# Designing a minibinder for a SnoaL-like protein

The target is a SnoaL-like domain-containing protein from the Terrabacteria group.

Target sequence: MQNAEIFRTYLARFTSGDREGAAELLTEDFRFHGPMLQSEGKAAFLEGSAGLCPIMRGADVHRQWEAGDEVCSIYDFKIETSAGVSSIAMAEWTTFRDGKLAAARLIFDTAAMSALQPST

Starting binder: SNIDLNSDKLVLIRLTVFDKDLQEKEYKWFKRIVKEKFKKDDVQIEFNKNGIIEFFVKGRMFKLFHLILQQMTWILGMDTEIEVVGEVN

Here is the predicted structure of the unmutated complex.
């Protein structure tokens, strides 16, 4: 299974709230760095991202590039608030080891997340 | 905390949405979230006379639910306050 396909499987599991299935595709030492979370280790990542589980509504992957053990993915991340479902554009740079995600750098505009709120 | 984390005793968590015009809308949304994502016996939700959202959570679910609620409201930038009241009879 190519690493790009593993990423798509991971992302589908993660964004559907299948936390156990998503965790199976992460290394124990998985490192995550994004605008709203930085974590070292799989357990810390799962704990730090728990609040997304009730509000995620899937993802649409538009483009991927794979070079060696690295994959870069461009996708729309779907999130629901009381105002409805919105999409946030994301770029994610992932590194793989033995068929699992070992590191991820997530890039998105946090202003897009703030704009989901009906106030302010 | 004096919450029994291994029990079926209910813990009351209050969520105040500061914008009063949004209180009922956010309650309806949280009600749907609780119904869709949690077992009915584990988490129950009410809307009180003062427009405050009240979650009644089994002690064994308290840590996870409280964490999720804190992170979800923070991620979304909601203008809210979360209060852990404690175990209820």
């Amino acid at each position: 299974m190519q690493n790009a396909e593993i990423f798509r499987t991971y992302l589908a599991r993660f964004t559907s709230g299948d936390r156990e299935g998503a965790a199976e595709l992460l290394t124990e030492d998985f490192r995550f760095h994004g605008p709203m979370l930085q974590s070292e280790g799989k357990a810390a990542f799962l704990e730090g991202s728990a609040g997304l589980c009730p509000i995620m509504r899937g993802a649409d992957v538009h483009r991927q590039w794979e070079a060696g053990d690295e994959v870069c993915s461009i996708y729309d991340f779907k999130i629901e608030t009381s105002a409805g479902v919105s999409s946030i554009a994301m770029a994610e740079w992932t590194t793989f080891r033995d068929g699992k995600l070992a590191a991820a750098r997530l890039i998105f505009d946090t202003a897009a997340m703030s704009a989901l709120q009906p106030s302010t | 905390s004096n919450i029994d984390l291994n029990s079926d005793k209910l813990v009351l968590i209050r969520l105040t949405v500061f914008d009063k015009d949004l209180q009922e809308k956010e309650y309806k949304w949280f009600k749907r979230i609780v119904k869709e994502k949690f077992k009915k016996d584990d988490v129950q939700i009410e809307f009180n006379k003062n427009g405050i959202i009240e979650f009644f959570v089994k002690g064994r679910m308290f840590k996870l639910f409280h964490l999720i609620l804190q992170q979800m409201t923070w991620i979304l930038g909601m203008d809210t306050e979360i209060e852990v009241v404690g175990e209820v009879n």

All structures here are computed, and so is every verdict on whether a mutation helps, harms or preserves binding; nothing is measured.

## The rim near target Pro118

Q: Does L22K with E26D cost any predicted binding?

A: Yes, predicted binding drops, and the starting design remains the incumbent. In the binder's first helix, Leu22 rests against target Pro118, whereas lysine only grazes Gln117 and Pro118. Asp26 keeps the glutamate's hydrogen bond to target Ser82. Lost nonpolar contact could be responsible, but neither mutation is tested alone.

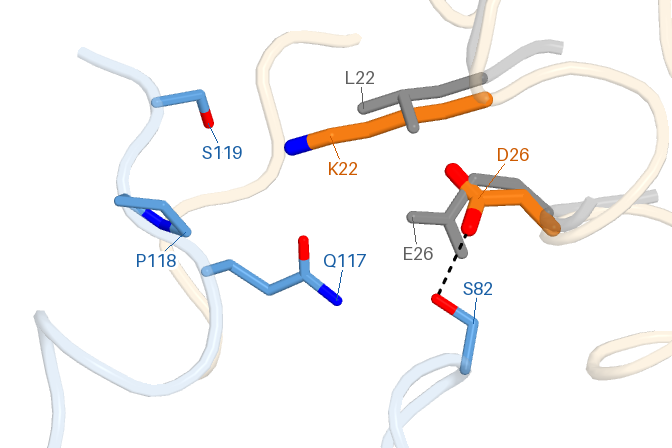
L22K and E26D near target Ser82, Gln117 and Pro118, with old side chains gray, new ones orange and target residues blue. Here and below, any dashes link polar atoms that lie close in one sampled model; the description keeps to bonds found in a majority of the models.

Q: Does D19R weaken or strengthen the modelled grip?

A: Neither; the modelled grip is essentially unchanged, and the mutation is not kept. Binder loop residue Asp19 has no stable partner on the target. Arginine reaches the backbone of target Pro118 with a hydrogen bond and lies against Thr120, but contacts with this probably mobile chain end seem to be worth little.

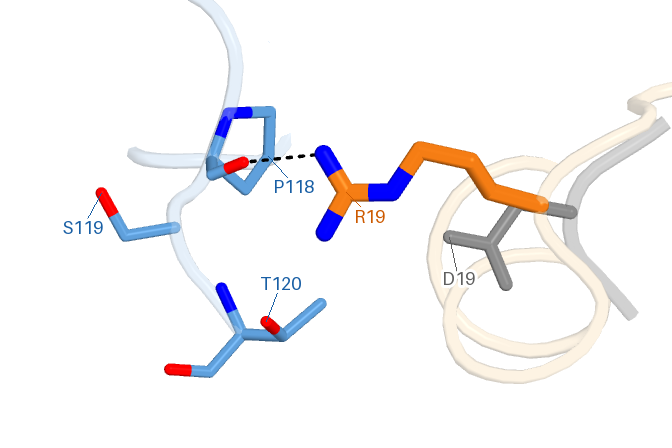
D19R beside target Pro118, Ser119 and Thr120.

## The helices opposite target Pro54

Q: Would I33Q likely compromise the binder's predicted hold?

A: Yes, severely, so it is dropped. Binder Ile33, in helix 1, lies against the nonpolar ring of target Pro54. With glutamine, no reliable placement of the binder emerges, which suggests that a polar amide suits this spot poorly.

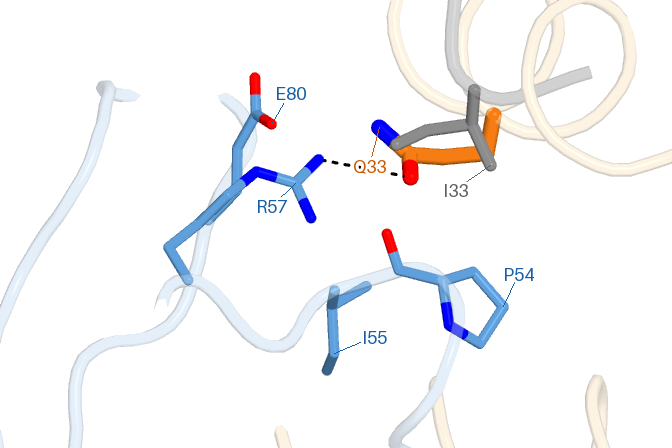
I33Q with target Pro54, Ile55, Arg57 and Glu80.

Q: Is there a predicted cost to K25D with L67Q?

A: Yes, some predicted binding is lost, and the incumbent stays. Binder Lys25 leans on target Ser82, a contact the shorter aspartate does not maintain. In helix 2, Leu67 only brushes target Glu47 and Ala50, while glutamine hydrogen-bonds to the Glu47 backbone. The new bond does not rescue the pair, though their separate effects are unknown.

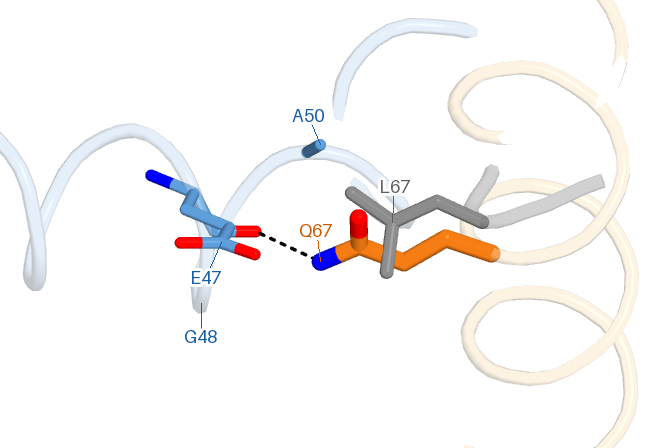
L67Q near target Glu47, Gly48 and Ala50.

Q: Does I33L loosen or tighten the computed grip?

A: Neither; the computed grip is about the same, and isoleucine stays. Leucine makes only glancing contact with target Pro54 and Ile55, where Ile33 sits firmly against Pro54. Set beside I33Q, this suggests that nonpolar character matters more at binder position 33 than exact fit.

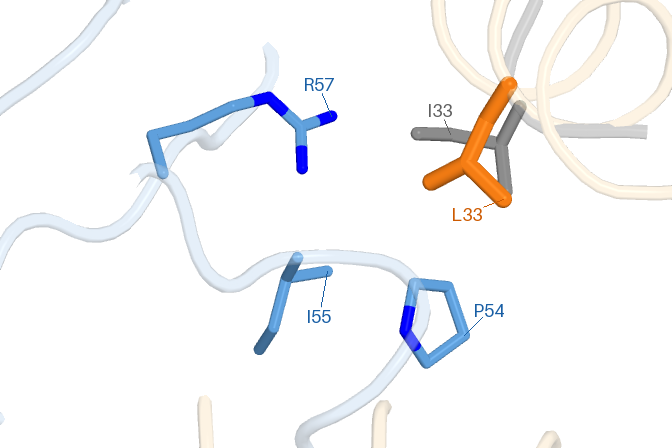
I33L with target Pro54, Ile55 and Arg57.

Q: Would R32E with Q71D likely compromise the modelled hold?

A: Yes, badly, and both are discarded. Binder Arg32 forms a salt bridge with target Glu80, although it also lies near the like-charged Arg57. Gln71, in helix 2, hydrogen-bonds to the backbone of target Glu47, Ala50 and Gly51. The candidate has no dependable pose. Glutamate could repel Glu80, and aspartate lacks glutamine's reach and hydrogen-bond donor, so either might be responsible.

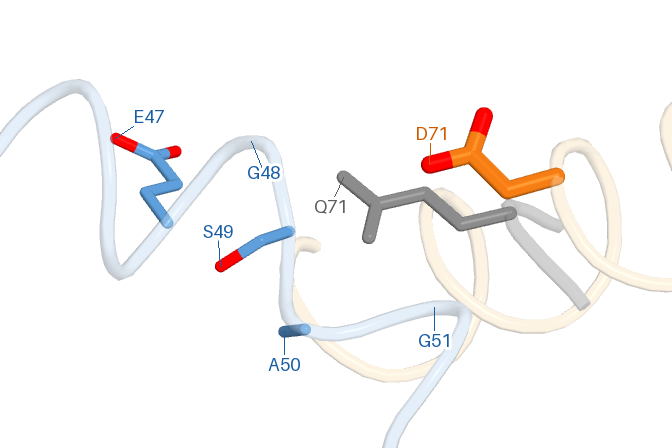
Q71D beside the target stretch from Glu47 to Gly51.

## Helix 2 and the target's nonpolar surface

Q: Does M72R cost anything in predicted binding?

A: Yes, the predicted loss is large, and methionine stays. Binder Met72 lies against target Pro54 and Ile55, both nonpolar. The arginine candidate cannot be placed with confidence, plausibly because a bulky, charged group is costly to bury there.

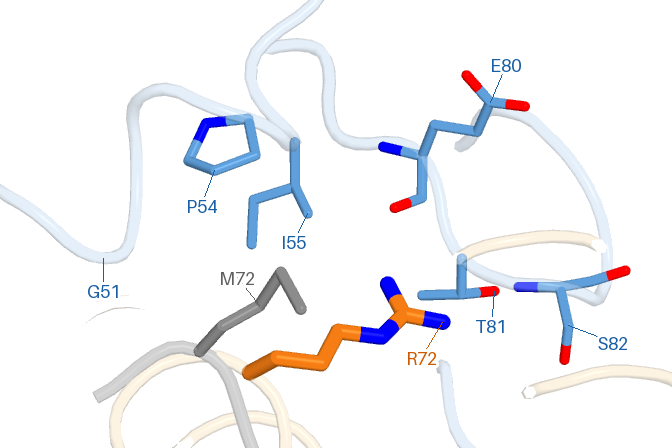
M72R, laid onto the earlier design's pose, with target Gly51, Pro54, Ile55 and Thr81.

Q: Does L76H weaken or strengthen the modelled grip?

A: It greatly weakens the modelled grip and is rejected. Binder Leu76 nestles among target Ile55, Ile79 and Thr81, while its backbone hydrogen-bonds to Gln117. Histidine leaves the pose uncertain. Its flat, polar ring is probably a poor substitute for leucine against two isoleucines.

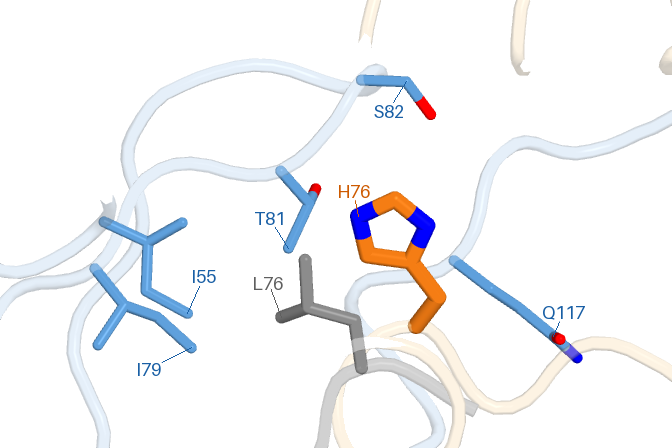
L76H among target Ile55, Ile79, Thr81 and Gln117.

## Between target Met36 and Ser82

Q: Would E26K with G77H likely compromise the predicted hold?

A: Yes, it probably would, so the starting design is still the incumbent. Binder Lys26 hydrogen-bonds to target Ser82, as glutamate does. In the loop after helix 2, histidine settles against target Gln117, which Gly77 hardly reaches. However, binder Ile33 loses target Pro54 and binder Leu76 loses target Thr81, hinting that one or both mutations disturb the fit further away.

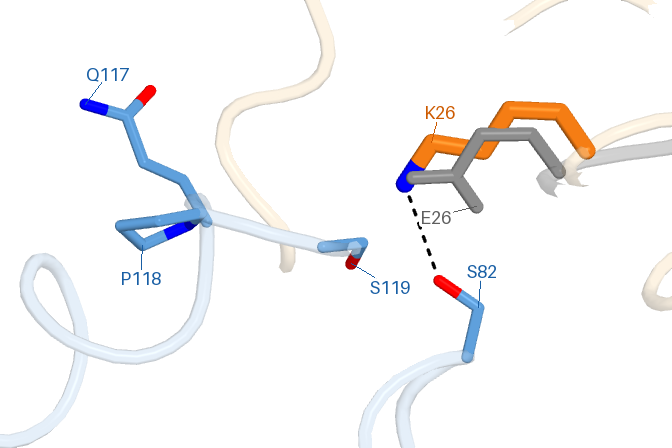
E26K near target Ser82, Gln117 and Pro118.

Q: Does I75F cost any predicted binding?

A: No, it gains predicted binding, and this candidate becomes the incumbent. Binder Ile75, in helix 2, touches target Met36, Leu52 and Met113; phenylalanine keeps Met36 and Leu52. Elsewhere, binder Trp29 gains a hydrogen bond to the backbone of target Thr81, and binder Ile33 slips off Pro54. The broad aromatic ring may cover this nonpolar patch better, though the contacts alone do not establish why.

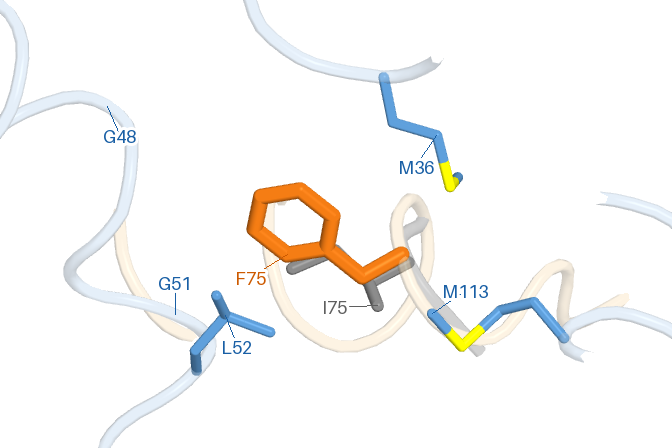
I75F with target Met36, Leu52 and Met113.

Q: Does K37Q loosen or tighten the computed grip?

A: It loosens the computed grip, so the I75F incumbent stands. Binder Lys37, in helix 1, rests on target Pro54 close to the positive Arg57. Glutamine keeps the Pro54 contact and removes the apparent repulsion, so the contacts do not explain the loss.

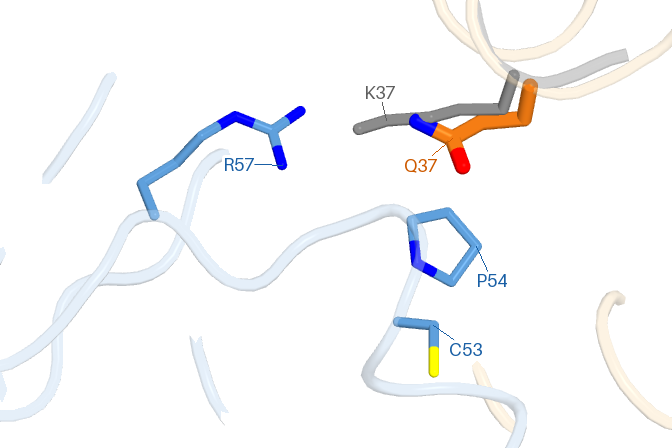
K37Q beside target Cys53, Pro54 and Arg57.

Q: Would E26K, without G77H, likely compromise the incumbent's modelled hold?

A: Yes, severely, and Glu26 stays. Lysine keeps the hydrogen bond to target Ser82 and adds one to Gln117. Yet binder Lys25 moves from target Ser82 to Thr120, binder Leu76 loses target Thr81, and binder Glu36 comes near the like-charged target Glu80. Both Lys26 candidates lose that Thr81 contact, but a shifted fit is only a possible explanation.

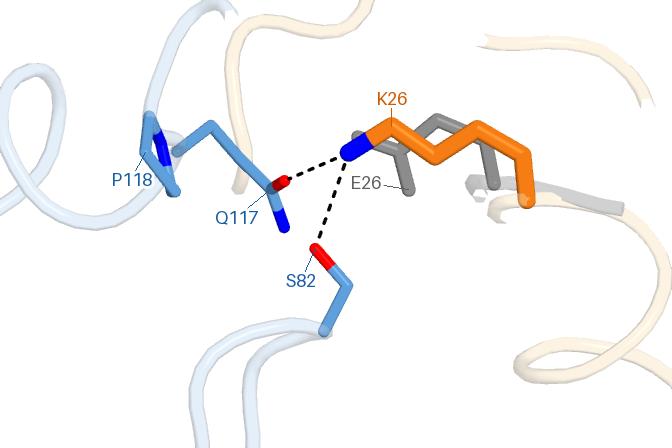
E26K with target Ser82, Gln117 and Pro118.

Q: Is there a predicted cost to W29F with W74Y?

A: No, predicted binding improves, and both join I75F in the new incumbent. In helix 1, Phe29 keeps tryptophan's contacts with target Glu80, Thr81 and Ser82, but gives up Ile55 and the hydrogen bond to the Thr81 backbone. In helix 2, Tyr74 lies on target Met36 as tryptophan does and adds a hydrogen bond to its backbone.

Binder Ile33 regains target Pro54, and binder Leu76 trades target Thr81 for Ile79. Binder Arg32 moves away from target Arg57, while binder Glu36 approaches target Glu80. The smaller rings may let the helices seat better, but neither mutation can be credited alone.

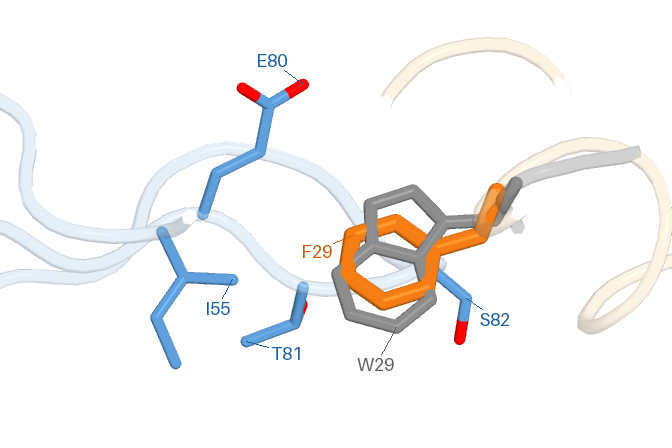
W29F with target Ile55, Glu80, Thr81 and Ser82.

## The periphery and the surface near target Glu47

Q: Does L22E with K39D weaken or strengthen the modelled grip?

A: Neither; the modelled grip holds, and the pair is not adopted. Binder Glu22 only skims target Pro118 and Ser119, giving up leucine's closer contact with Pro118. Binder loop position 39 has no steady partner as lysine or aspartate. Leu22 therefore looks dispensable here, which cautions against blaming its loss for the L22K and E26D result.

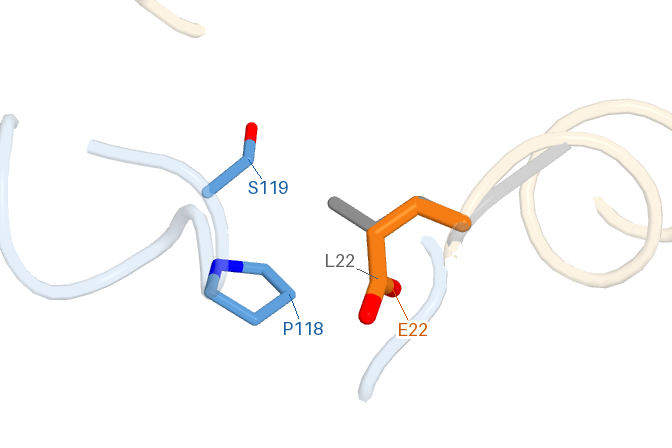
L22E near target Pro118 and Ser119.

Q: Would L67I likely compromise the predicted hold?

A: Unlikely; the predicted hold stays about the same, and leucine is retained. Binder Leu67 grazes target Glu47 and Ala50, and isoleucine grazes only Glu47. A similar side chain at so marginal a contact presumably changes little.

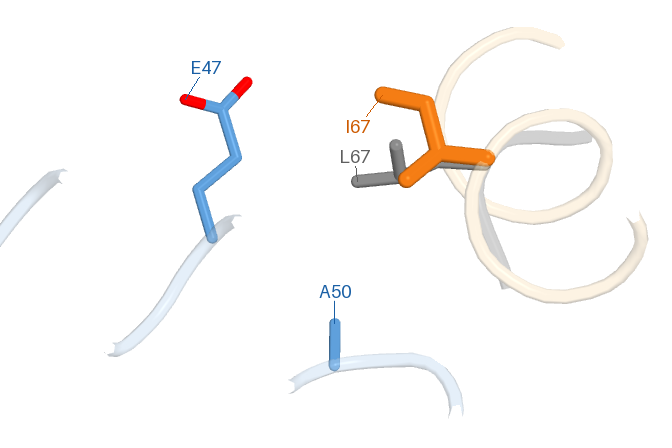
L67I near target Glu47 and Ala50.

Q: Does E81K cost anything in computed binding?

A: No, computed binding holds, and the incumbent is unchanged. Binder position 81, on strand 4, makes no lasting target contact with either side chain, which probably explains why reversing its charge is tolerated.

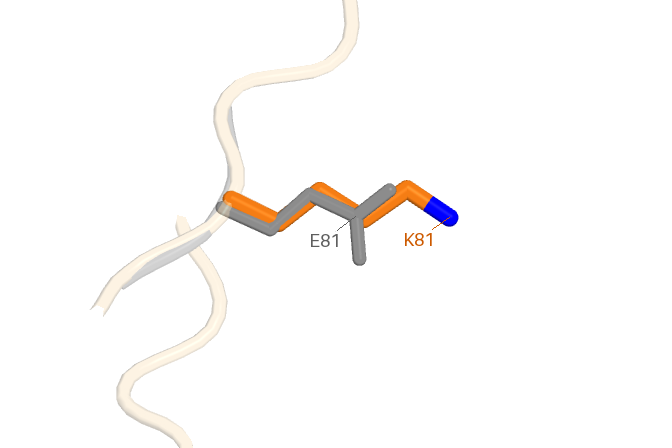
E81K, with no target residue close enough to be drawn.

Q: Does Q71D with M78E loosen or tighten the modelled grip?

A: It sharply loosens the modelled grip, and neither is kept. Binder Gln71 hydrogen-bonds to the backbone of target Glu47, Ala50 and Gly51. Aspartate instead bonds to the Leu52 backbone and touches Met36, Gly51 and Leu52. In the binder's loop, Glu78 loses methionine's faint contact with target Gln117.

The pose shifts: binder Leu67 settles on target Gly48 and Gly51, while binder Leu22 and Ile33 leave target Pro118 and Pro54. Both Q71D candidates suffer large predicted losses, suggesting that the glutamine is an anchor, although each carries a second mutation.

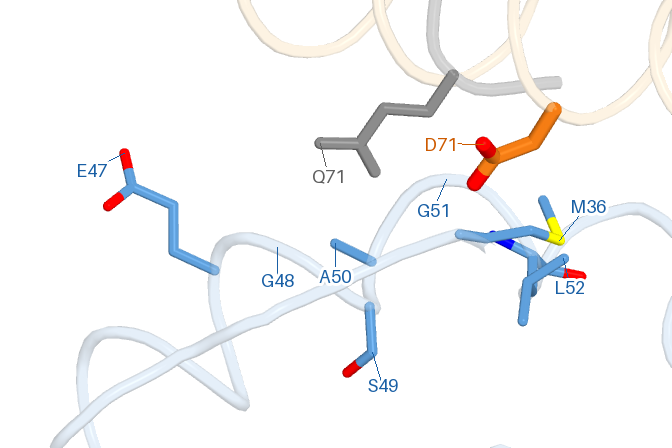
Q71D with target Met36, Glu47, Ala50, Gly51 and Leu52.

## What this target wants from a binder

The best design carries W29F, W74Y and I75F. It is predicted to bind far better than the starting design, and its interface is modelled with confidence.

Final binder: SNIDLNSDKLVLIRLTVFDKDLQEKEYKFFKRIVKEKFKKDDVQIEFNKNGIIEFFVKGRMFKLFHLILQQMTYFLGMDTEIEVVGEVN

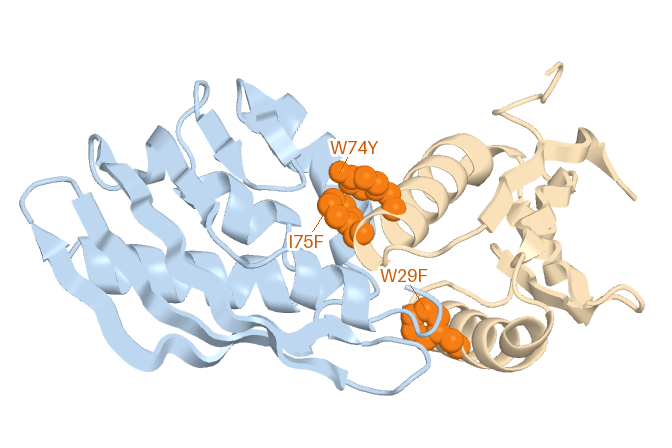
The whole final complex, with the target pale blue, the binder pale orange and side chains that differ from the start as orange spheres.

The predictions favor a nonpolar center built from both binder helices: Ile33 or leucine facing target Pro54, Met72 on Gly51 and Pro54, Leu76 against Ile55 and Ile79, and Phe75 on Met36 and Leu52. Ile68 also covers target Ala50 and Pro54, but is never varied. Binder Phe29 and Tyr74 are favored as a pair, the first along target Glu80 to Ser82 and the second on Met36 and its backbone.

Around this center, the predictions favor keeping binder Glu26 at target Ser82 and Lys37 at Pro54. Evidence from paired mutations also supports Gln71 against the target backbone and, more tentatively, Arg32 opposite Glu80 and Lys25 at Ser82.

The clearest things to avoid are lysine at binder position 26 and polar or charged replacements at 33, 72 and 76, with aspartate at 71 also suspect. Peripheral positions 19, 22, 39, 67 and 81 tolerate some substitutions but offer no predicted gain, and an extra hydrogen bond does not by itself improve predicted binding.